The target is a type IV pilus biogenesis protein from Rhodobacterales, possibly a single domain of it: MTQSTPAPSNATTAQAATQENTLPLTGVTLIGTVIAPSGPTAFVRLARGAVKRVTPGDRINGAIVAAIGEGTLHLQRGSSVTALTMPGS

The starting binder is a nanobody (VHH): QVQLQESGGGLVQSGGSLRLSCAASRNDFRDTLIGWYRQAPGNQRELVASIFDPYNILYVDSVKGRFTISRDIAENTVYLQMNSLNPEDTAVYYCKGVRFRGGRSYDYWGKGTQVTVSS

Structure prediction before any mutation:
């Protein structure tokens, strides 16, 4: 019996796209995370340039912050999850 | 490879309780966002609750205070405790894992378990 194995998204366009979801998150960049006993926090730069501090349950452009890990931010919209990562270097 | 297996569904009277389990075949859930989703006939599959770790738990408004998501690392299992059920909770419930690694997202769906709440 099979369940869909996760598809590696390295196919082809992976180097240009992180999660194939560019709609309402276009121009949103993860610029920092803080993992502390008091809870996780992420800092994002919005498309207009403003910096927003978020915690789980907050919204960014209609997506809900589902999880904040070290250098990662998971955003939930519908049944889809998109991950933002810290820029390369 | 990861397989997710849901269990614990069934028929229950309004006001009753059920506990769903989502067991993974071989994994450490530490870096995986686990979510419960549900789909009623004619509707899209929608988020119910998700957990990444104790500080990263999310519930949708319609289940807050009634449902509790939790994780047992030793058993490699995520639970959804559903209390105060009503007929609107009737749906197929799916477990989904999302793991982010190497700049890529990997999604895993279970096969679903039916929950039916009679009035």

Residues are numbered sequentially along each chain, not by an antibody scheme. Every structure and binding outcome here comes from computation, with predicted interfaces standing in for measurements.

The site lies mostly on target strands, including I64 to I68 and S80 to A83. From the binder's CDR2, Y55 rests on target P40, L58 on I64 and A66, and F52 and N56 on A67, with N56 also hydrogen bonding to the backbone of I68. Binder L33 in CDR1 and V98 in CDR3 meet target V81. Also in CDR3, F100 covers target A83 and T85, and K96 hydrogen bonds to the backbone of S79. Framework residues Y37 and L47 lie against target Q76.

Round 1 tests Y to F at position 55 with R to Y at position 104, a pair predicted to neither help nor hurt binding. Binder F55 keeps target P40 and adds P37 and G39 as the pose shifts, while position 104 has no steady contact either way. The tyrosine hydroxyl appears dispensable, and the start remains the running best.

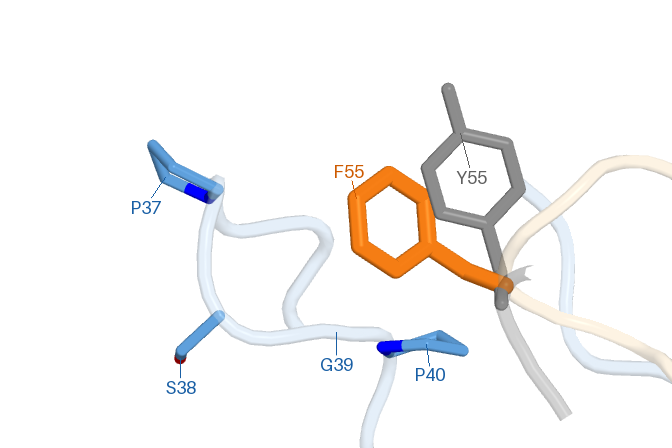
Y to F at position 55 near target P37, S38, G39 and P40, with the old side chain gray, the new one orange and target residues blue. In every panel, a dashed line is a polar contact in that particular model; the discussion ignores those that don't recur across predictions.

In round 2, with L to S at position 58 and Y to L at position 106, the binder is predicted to hold the target far less firmly. No reliable pose emerges. Binder L58 lay against target I64 and A66, whereas Y106 had no steady partner, so lost hydrophobic packing is the likelier, though unproven, cause.

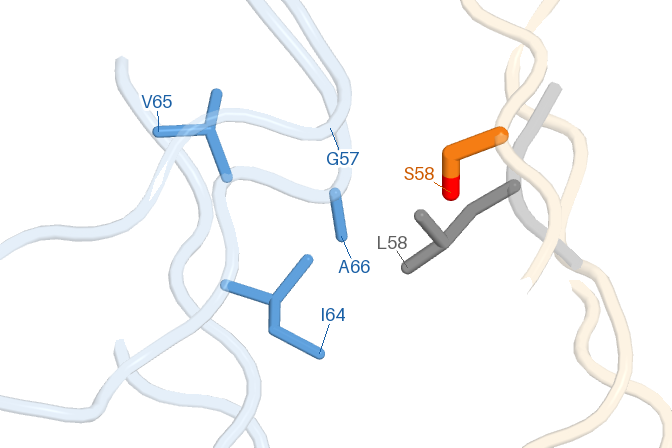
L to S at position 58, with target G57, I64, V65 and A66.

In the round 3 variant, Y to I at position 55 and Y to W at position 106, predicted binding is about as strong as in the running best. Binder I55 rests on target P40 as tyrosine did, and W106 finds no steady partner. Position 55 does not seem to need a ring, and neither substitution is kept.

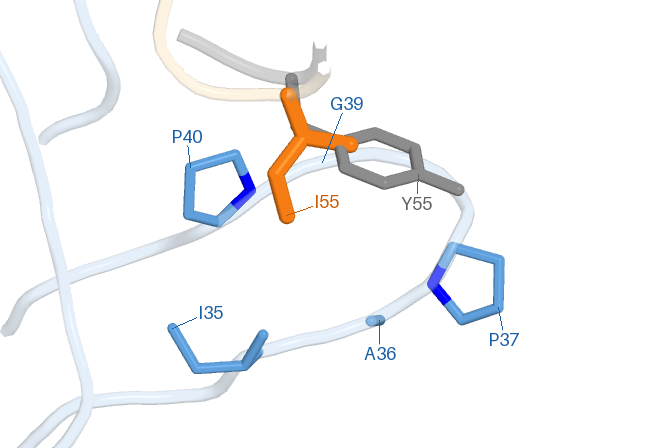
Y to I at position 55, with target I35, A36, P37, G39 and P40.

For round 4, Y to S at position 55 and L to V at position 58, the predicted binding outlook is positive. Binder S55 only grazes target P40 and P56, while V58 keeps A66 and exchanges I64 for P56 and G57. Smaller side chains may let CDR2 settle more snugly, though neither substitution can take sole credit. Both enter the running best.

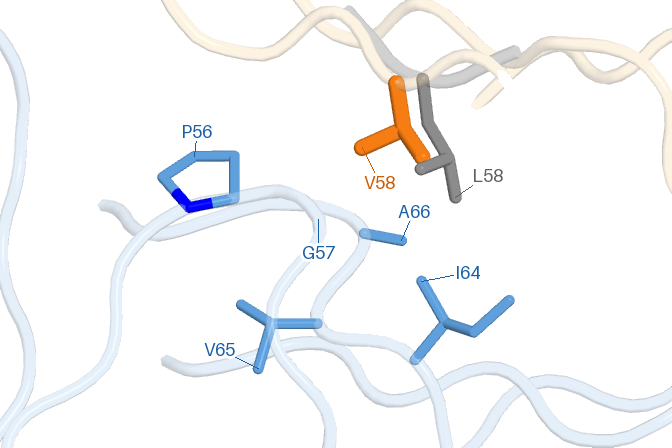
L to V at position 58, with target P56, G57, I64, V65 and A66.

Round 5 evaluates L to R at position 33 with S to E at position 55, which is predicted to hurt binding badly. The complex cannot be placed with confidence. Binder L33 sat against target A66 and V81, nonpolar neighbours that would poorly accommodate a charge, but the glutamate in CDR2 may share the blame.

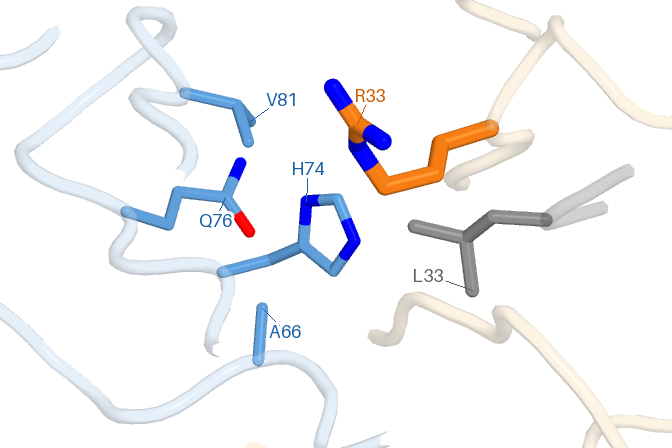
L to R at position 33, with target A66, H74, Q76 and V81.

With V to F at position 58 in round 6, the modelled hold on the target is far weaker, and no dependable pose is found. This substitution stands alone, so the loss belongs to it. Valine fitted against target P56, G57 and A66, where a phenyl ring is probably too bulky.

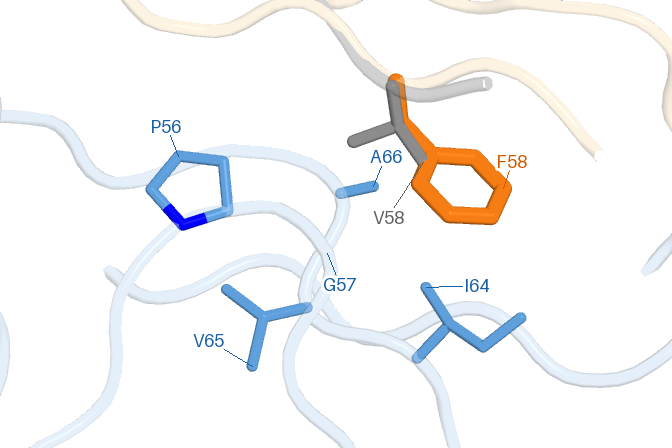
V to F at position 58, with target P56, G57, I64, V65 and A66.

In round 7, S to G at position 55 and V to T at position 58 give a predicted bond far weaker than in the running best. The pose is again uncertain. Threonine has nearly valine's shape but brings a hydroxyl to the nonpolar patch around target P56 and A66. Glycine may also loosen CDR2, and the two effects cannot be separated.

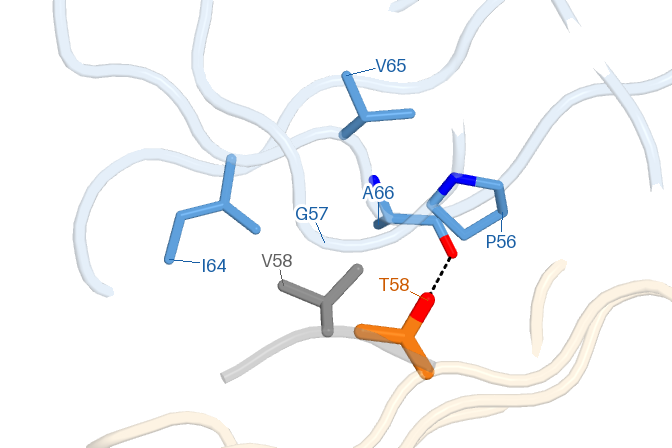
V to T at position 58, with target P56, G57, I64, V65 and A66.

Round 8 makes V to I at position 98 and S to F at position 105, and the computed outlook is strongly negative. Binder I98 still meets target V81, and F105 reaches T82 and A83, where serine only brushed V81. However, binder L33 loses its contact with V81. The added bulk may displace it, a reminder that new contacts can cost existing ones.

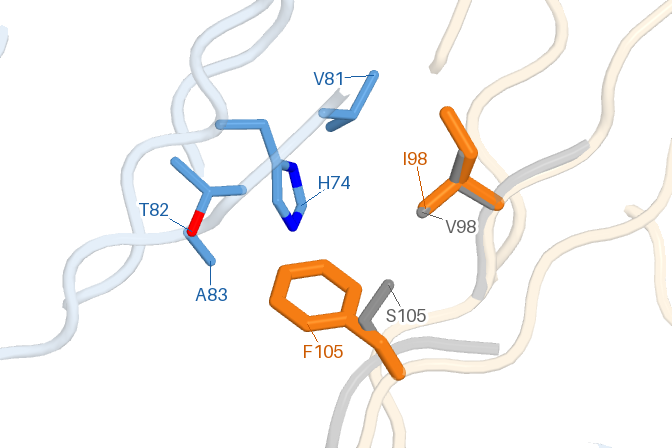
S to F at position 105 and V to I at position 98, with target H74, V81, T82 and A83 and the old binder laid onto the new pose.

Round 9 examines V to A at position 58, which is predicted to harm binding greatly. Valine's packing on target P56, G57 and A66 gives way to faint contact with G57, I64, V65 and A66. Alanine seems too small and phenylalanine too large, which points to a medium aliphatic side chain here.

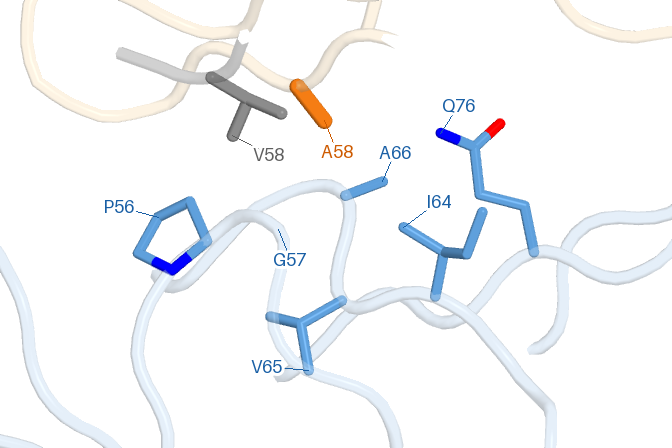
V to A at position 58, with target P56, G57, I64, V65, A66 and Q76.

With F to M at position 100 in round 10, the binder is expected to hold the target about as firmly. Methionine retains target H74 and A83 but gives up V81 and T82. The ring's broader coverage apparently adds little, and the running best is unchanged.

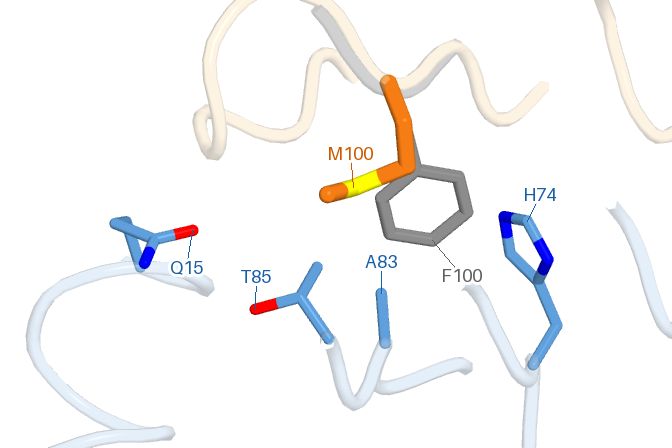
F to M at position 100, with target Q15, H74, A83 and T85 and the old binder laid onto the new pose.

In the round 11 variant, S to Q at position 105, the predicted bond is stronger than in the running best. Serine hardly reached target V81, whereas glutamine hydrogen bonds to its backbone. A longer side chain ending in an amide is well suited to reaching a strand's exposed backbone groups, which plausibly explains the gain. Q105 is carried forward.

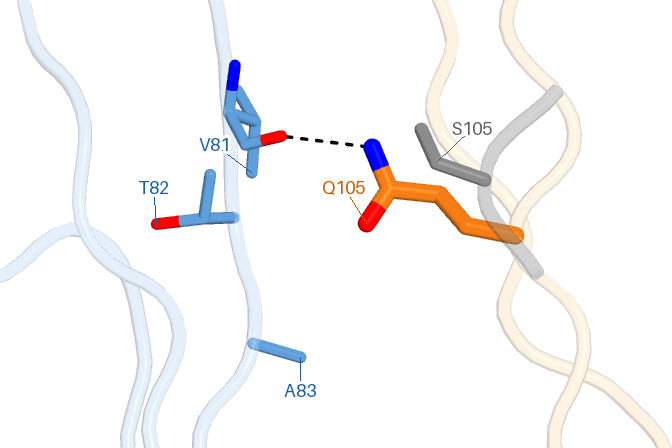
S to Q at position 105, with target V81, T82 and A83.

For round 12, L to F at position 33 and S to D at position 50, the predicted outlook is very poor, with no trustworthy pose. Binder L33 packed against target A66 and V81, and S50 lightly touched A66. Either a larger ring or a carboxylate could disrupt this closely fitted, nonpolar area.

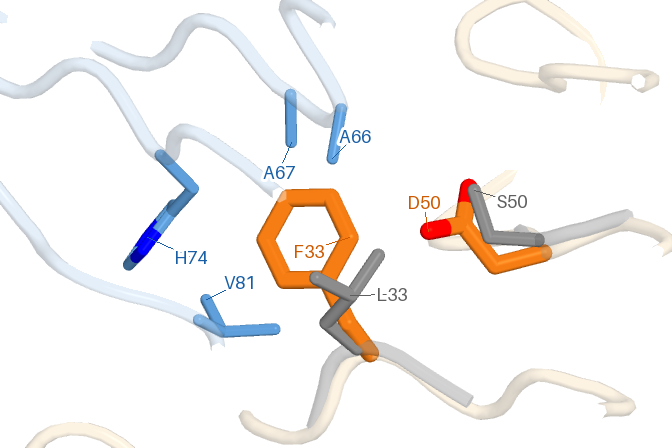
L to F at position 33 and S to D at position 50, with target A66, A67, H74 and V81 and the variant laid onto the earlier design's pose.

Round 13 tests L to V at position 33 with N to F at position 56, which is predicted to hurt binding severely. The model settles on no convincing pose. Valine may fall short of target A66 and V81, and phenylalanine lacks the amide of binder N56, which lay on target A67 and hydrogen bonded to the backbone of I68. Either loss could matter.

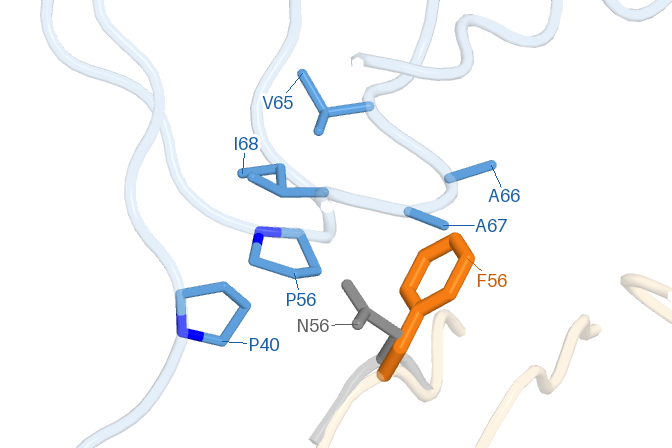
N to F at position 56, with target P40, P56, V65, A66, A67 and I68 and the variant laid onto the earlier design's pose.

With K to S at position 96 in round 14, the binder is predicted to hold the target less firmly. Lysine hydrogen bonded to the backbone of target S79, and serine makes no steady contact. It is presumably too short to bridge the gap, so K96 stays.

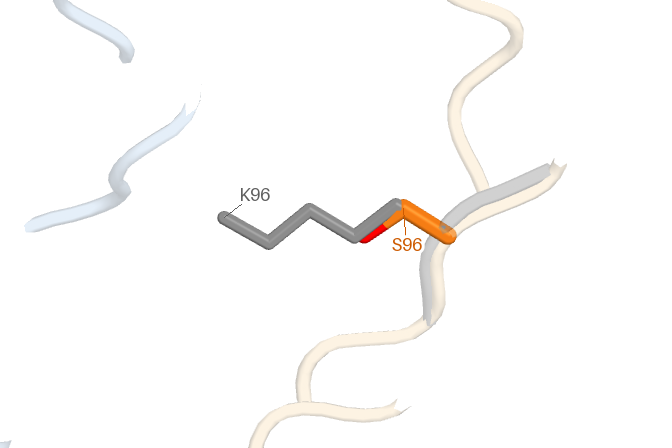
K to S at position 96, with the old binder laid onto the new pose and no target residue close enough to draw.

In round 15, I to L at position 57 and Q to L at position 105 leave modelled binding weaker than in the running best. Binder position 57 skims target P56 either way. L105 lies against target T82 and A83 but gives up the hydrogen bond to V81, the likelier source of the loss.

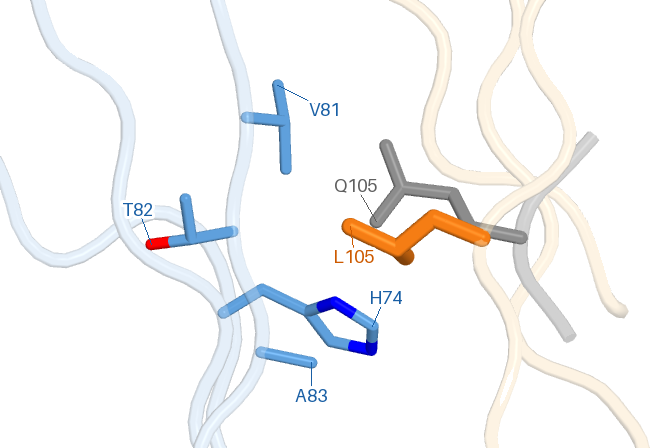
Q to L at position 105, with target H74, V81, T82 and A83.

For round 16, F to Y at both positions 52 and 100, the predicted outlook is neutral. Binder Y52 stays on target A67. Position 100 moves from target H74 to A83 and T85, while binder L33 picks up H74. The added hydroxyls seem tolerated without benefit, and neither is kept.

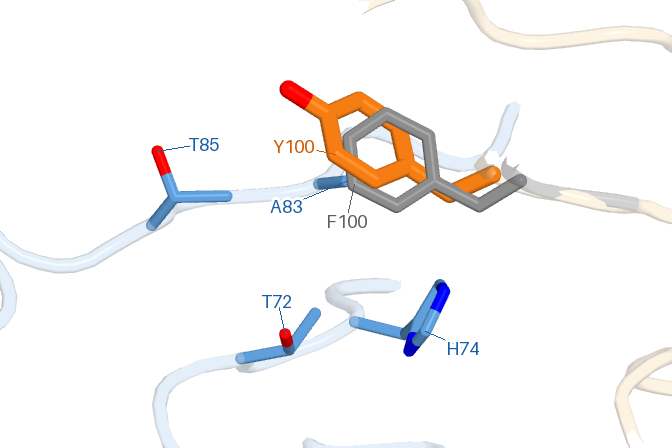
F to Y at position 100, with target T72, H74, A83 and T85.

Round 17 evaluates F to I at position 52 with Q to K at position 105, which is predicted to impair binding sharply. Binder K105 preserves the hydrogen bond to the backbone of target V81, but I52 scarcely reaches A67, and the pose shifts. Since tyrosine was tolerated at 52, losing the ring is a reasonable suspect, although the new charge may contribute.

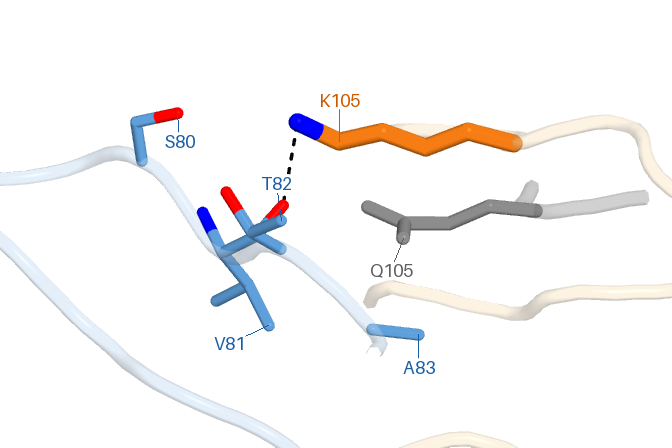
Q to K at position 105, with target S80, V81, T82 and A83.

With R to L at position 99 and F to V at position 100 in round 18, the binder is predicted to hold the target more firmly. Position 99 has no steady contact before or after, and V100 only brushes target H74, A83 and T85, where phenylalanine lay against H74. Meanwhile, binder L33 gains H74, and Q105 adds a hydrogen bond to the backbone of A83. CDR3 may be making room for these neighbours, though the credit cannot be divided. Both substitutions join the running best.

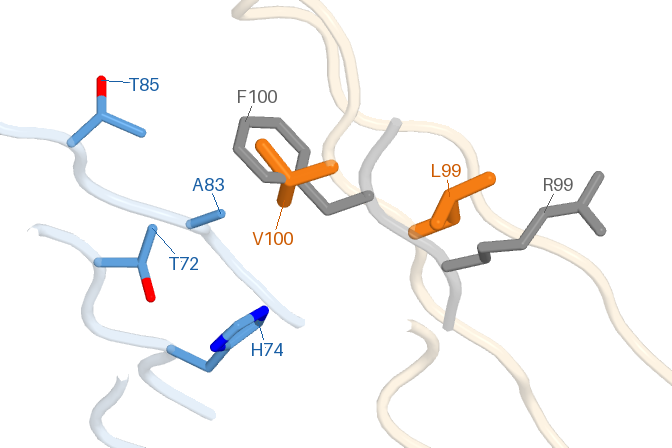
F to V at position 100 and R to L at position 99, with target T72, H74, A83 and T85.

In the round 19 variant, L to R at position 33 and S to R at position 55, the predicted bond is far weaker than in the running best. The pose shifts, with binder R33 leaving target A66, H74 and V81 for T72, and R55 leaving P40 and P56 to graze E70. These long, charged side chains seem unable to fit the original arrangement.

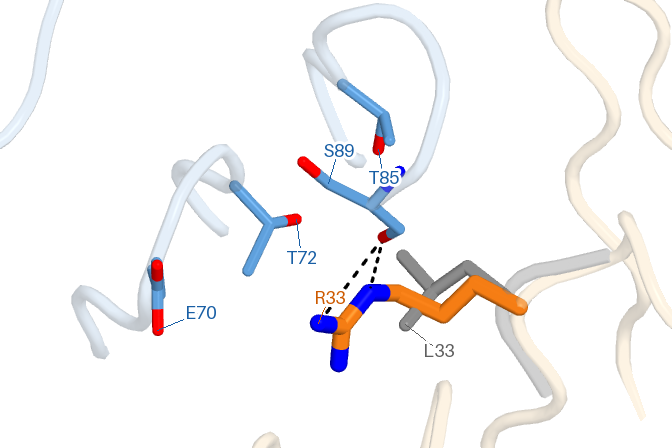
L to R at position 33, with target E70, T72, T85 and S89 and the old binder laid onto the new pose.

The best design overall comes from round 18 and carries S55, V58, L99, V100 and Q105: QVQLQESGGGLVQSGGSLRLSCAASRNDFRDTLIGWYRQAPGNQRELVASIFDPSNIVYVDSVKGRFTISRDIAENTVYLQMNSLNPEDTAVYYCKGVLVRGGRQYDYWGKGTQVTVSS

Its modelled interface is confident, and its predicted binding is far better than that of the start.

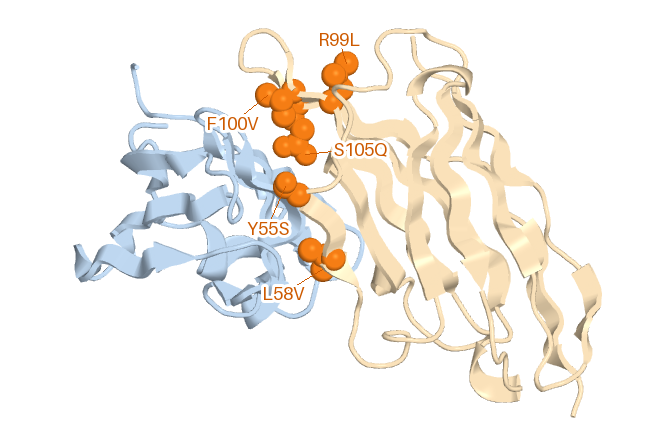
The whole final complex, with the target pale blue, the binder pale orange and the side chains that differ from the start as orange spheres.

For this target, the predictions favor closely fitted nonpolar side chains together with hydrogen bonds to the target's backbone. Binder position 58 needs a medium aliphatic residue, with valine covering target P56, G57 and A66. Binder L33 on target A66, H74 and V81, V98 on V81, and an aromatic residue at 52 on A67 are worth keeping, although they were only changed in pairs. The favored polar anchors are binder K96 to target S79 and Q105 to V81 and A83, along with N56 to I68, which was never tested alone.

Binder positions 55 and 100 accept several uncharged residues and are small in the best design. The predictions argue against a bulky, tiny or polar residue at 58, against a short residue at 96, and against trading the hydrogen bond at 105 for nonpolar packing. With less certainty, they also discourage new charges at 33, 50 and 55.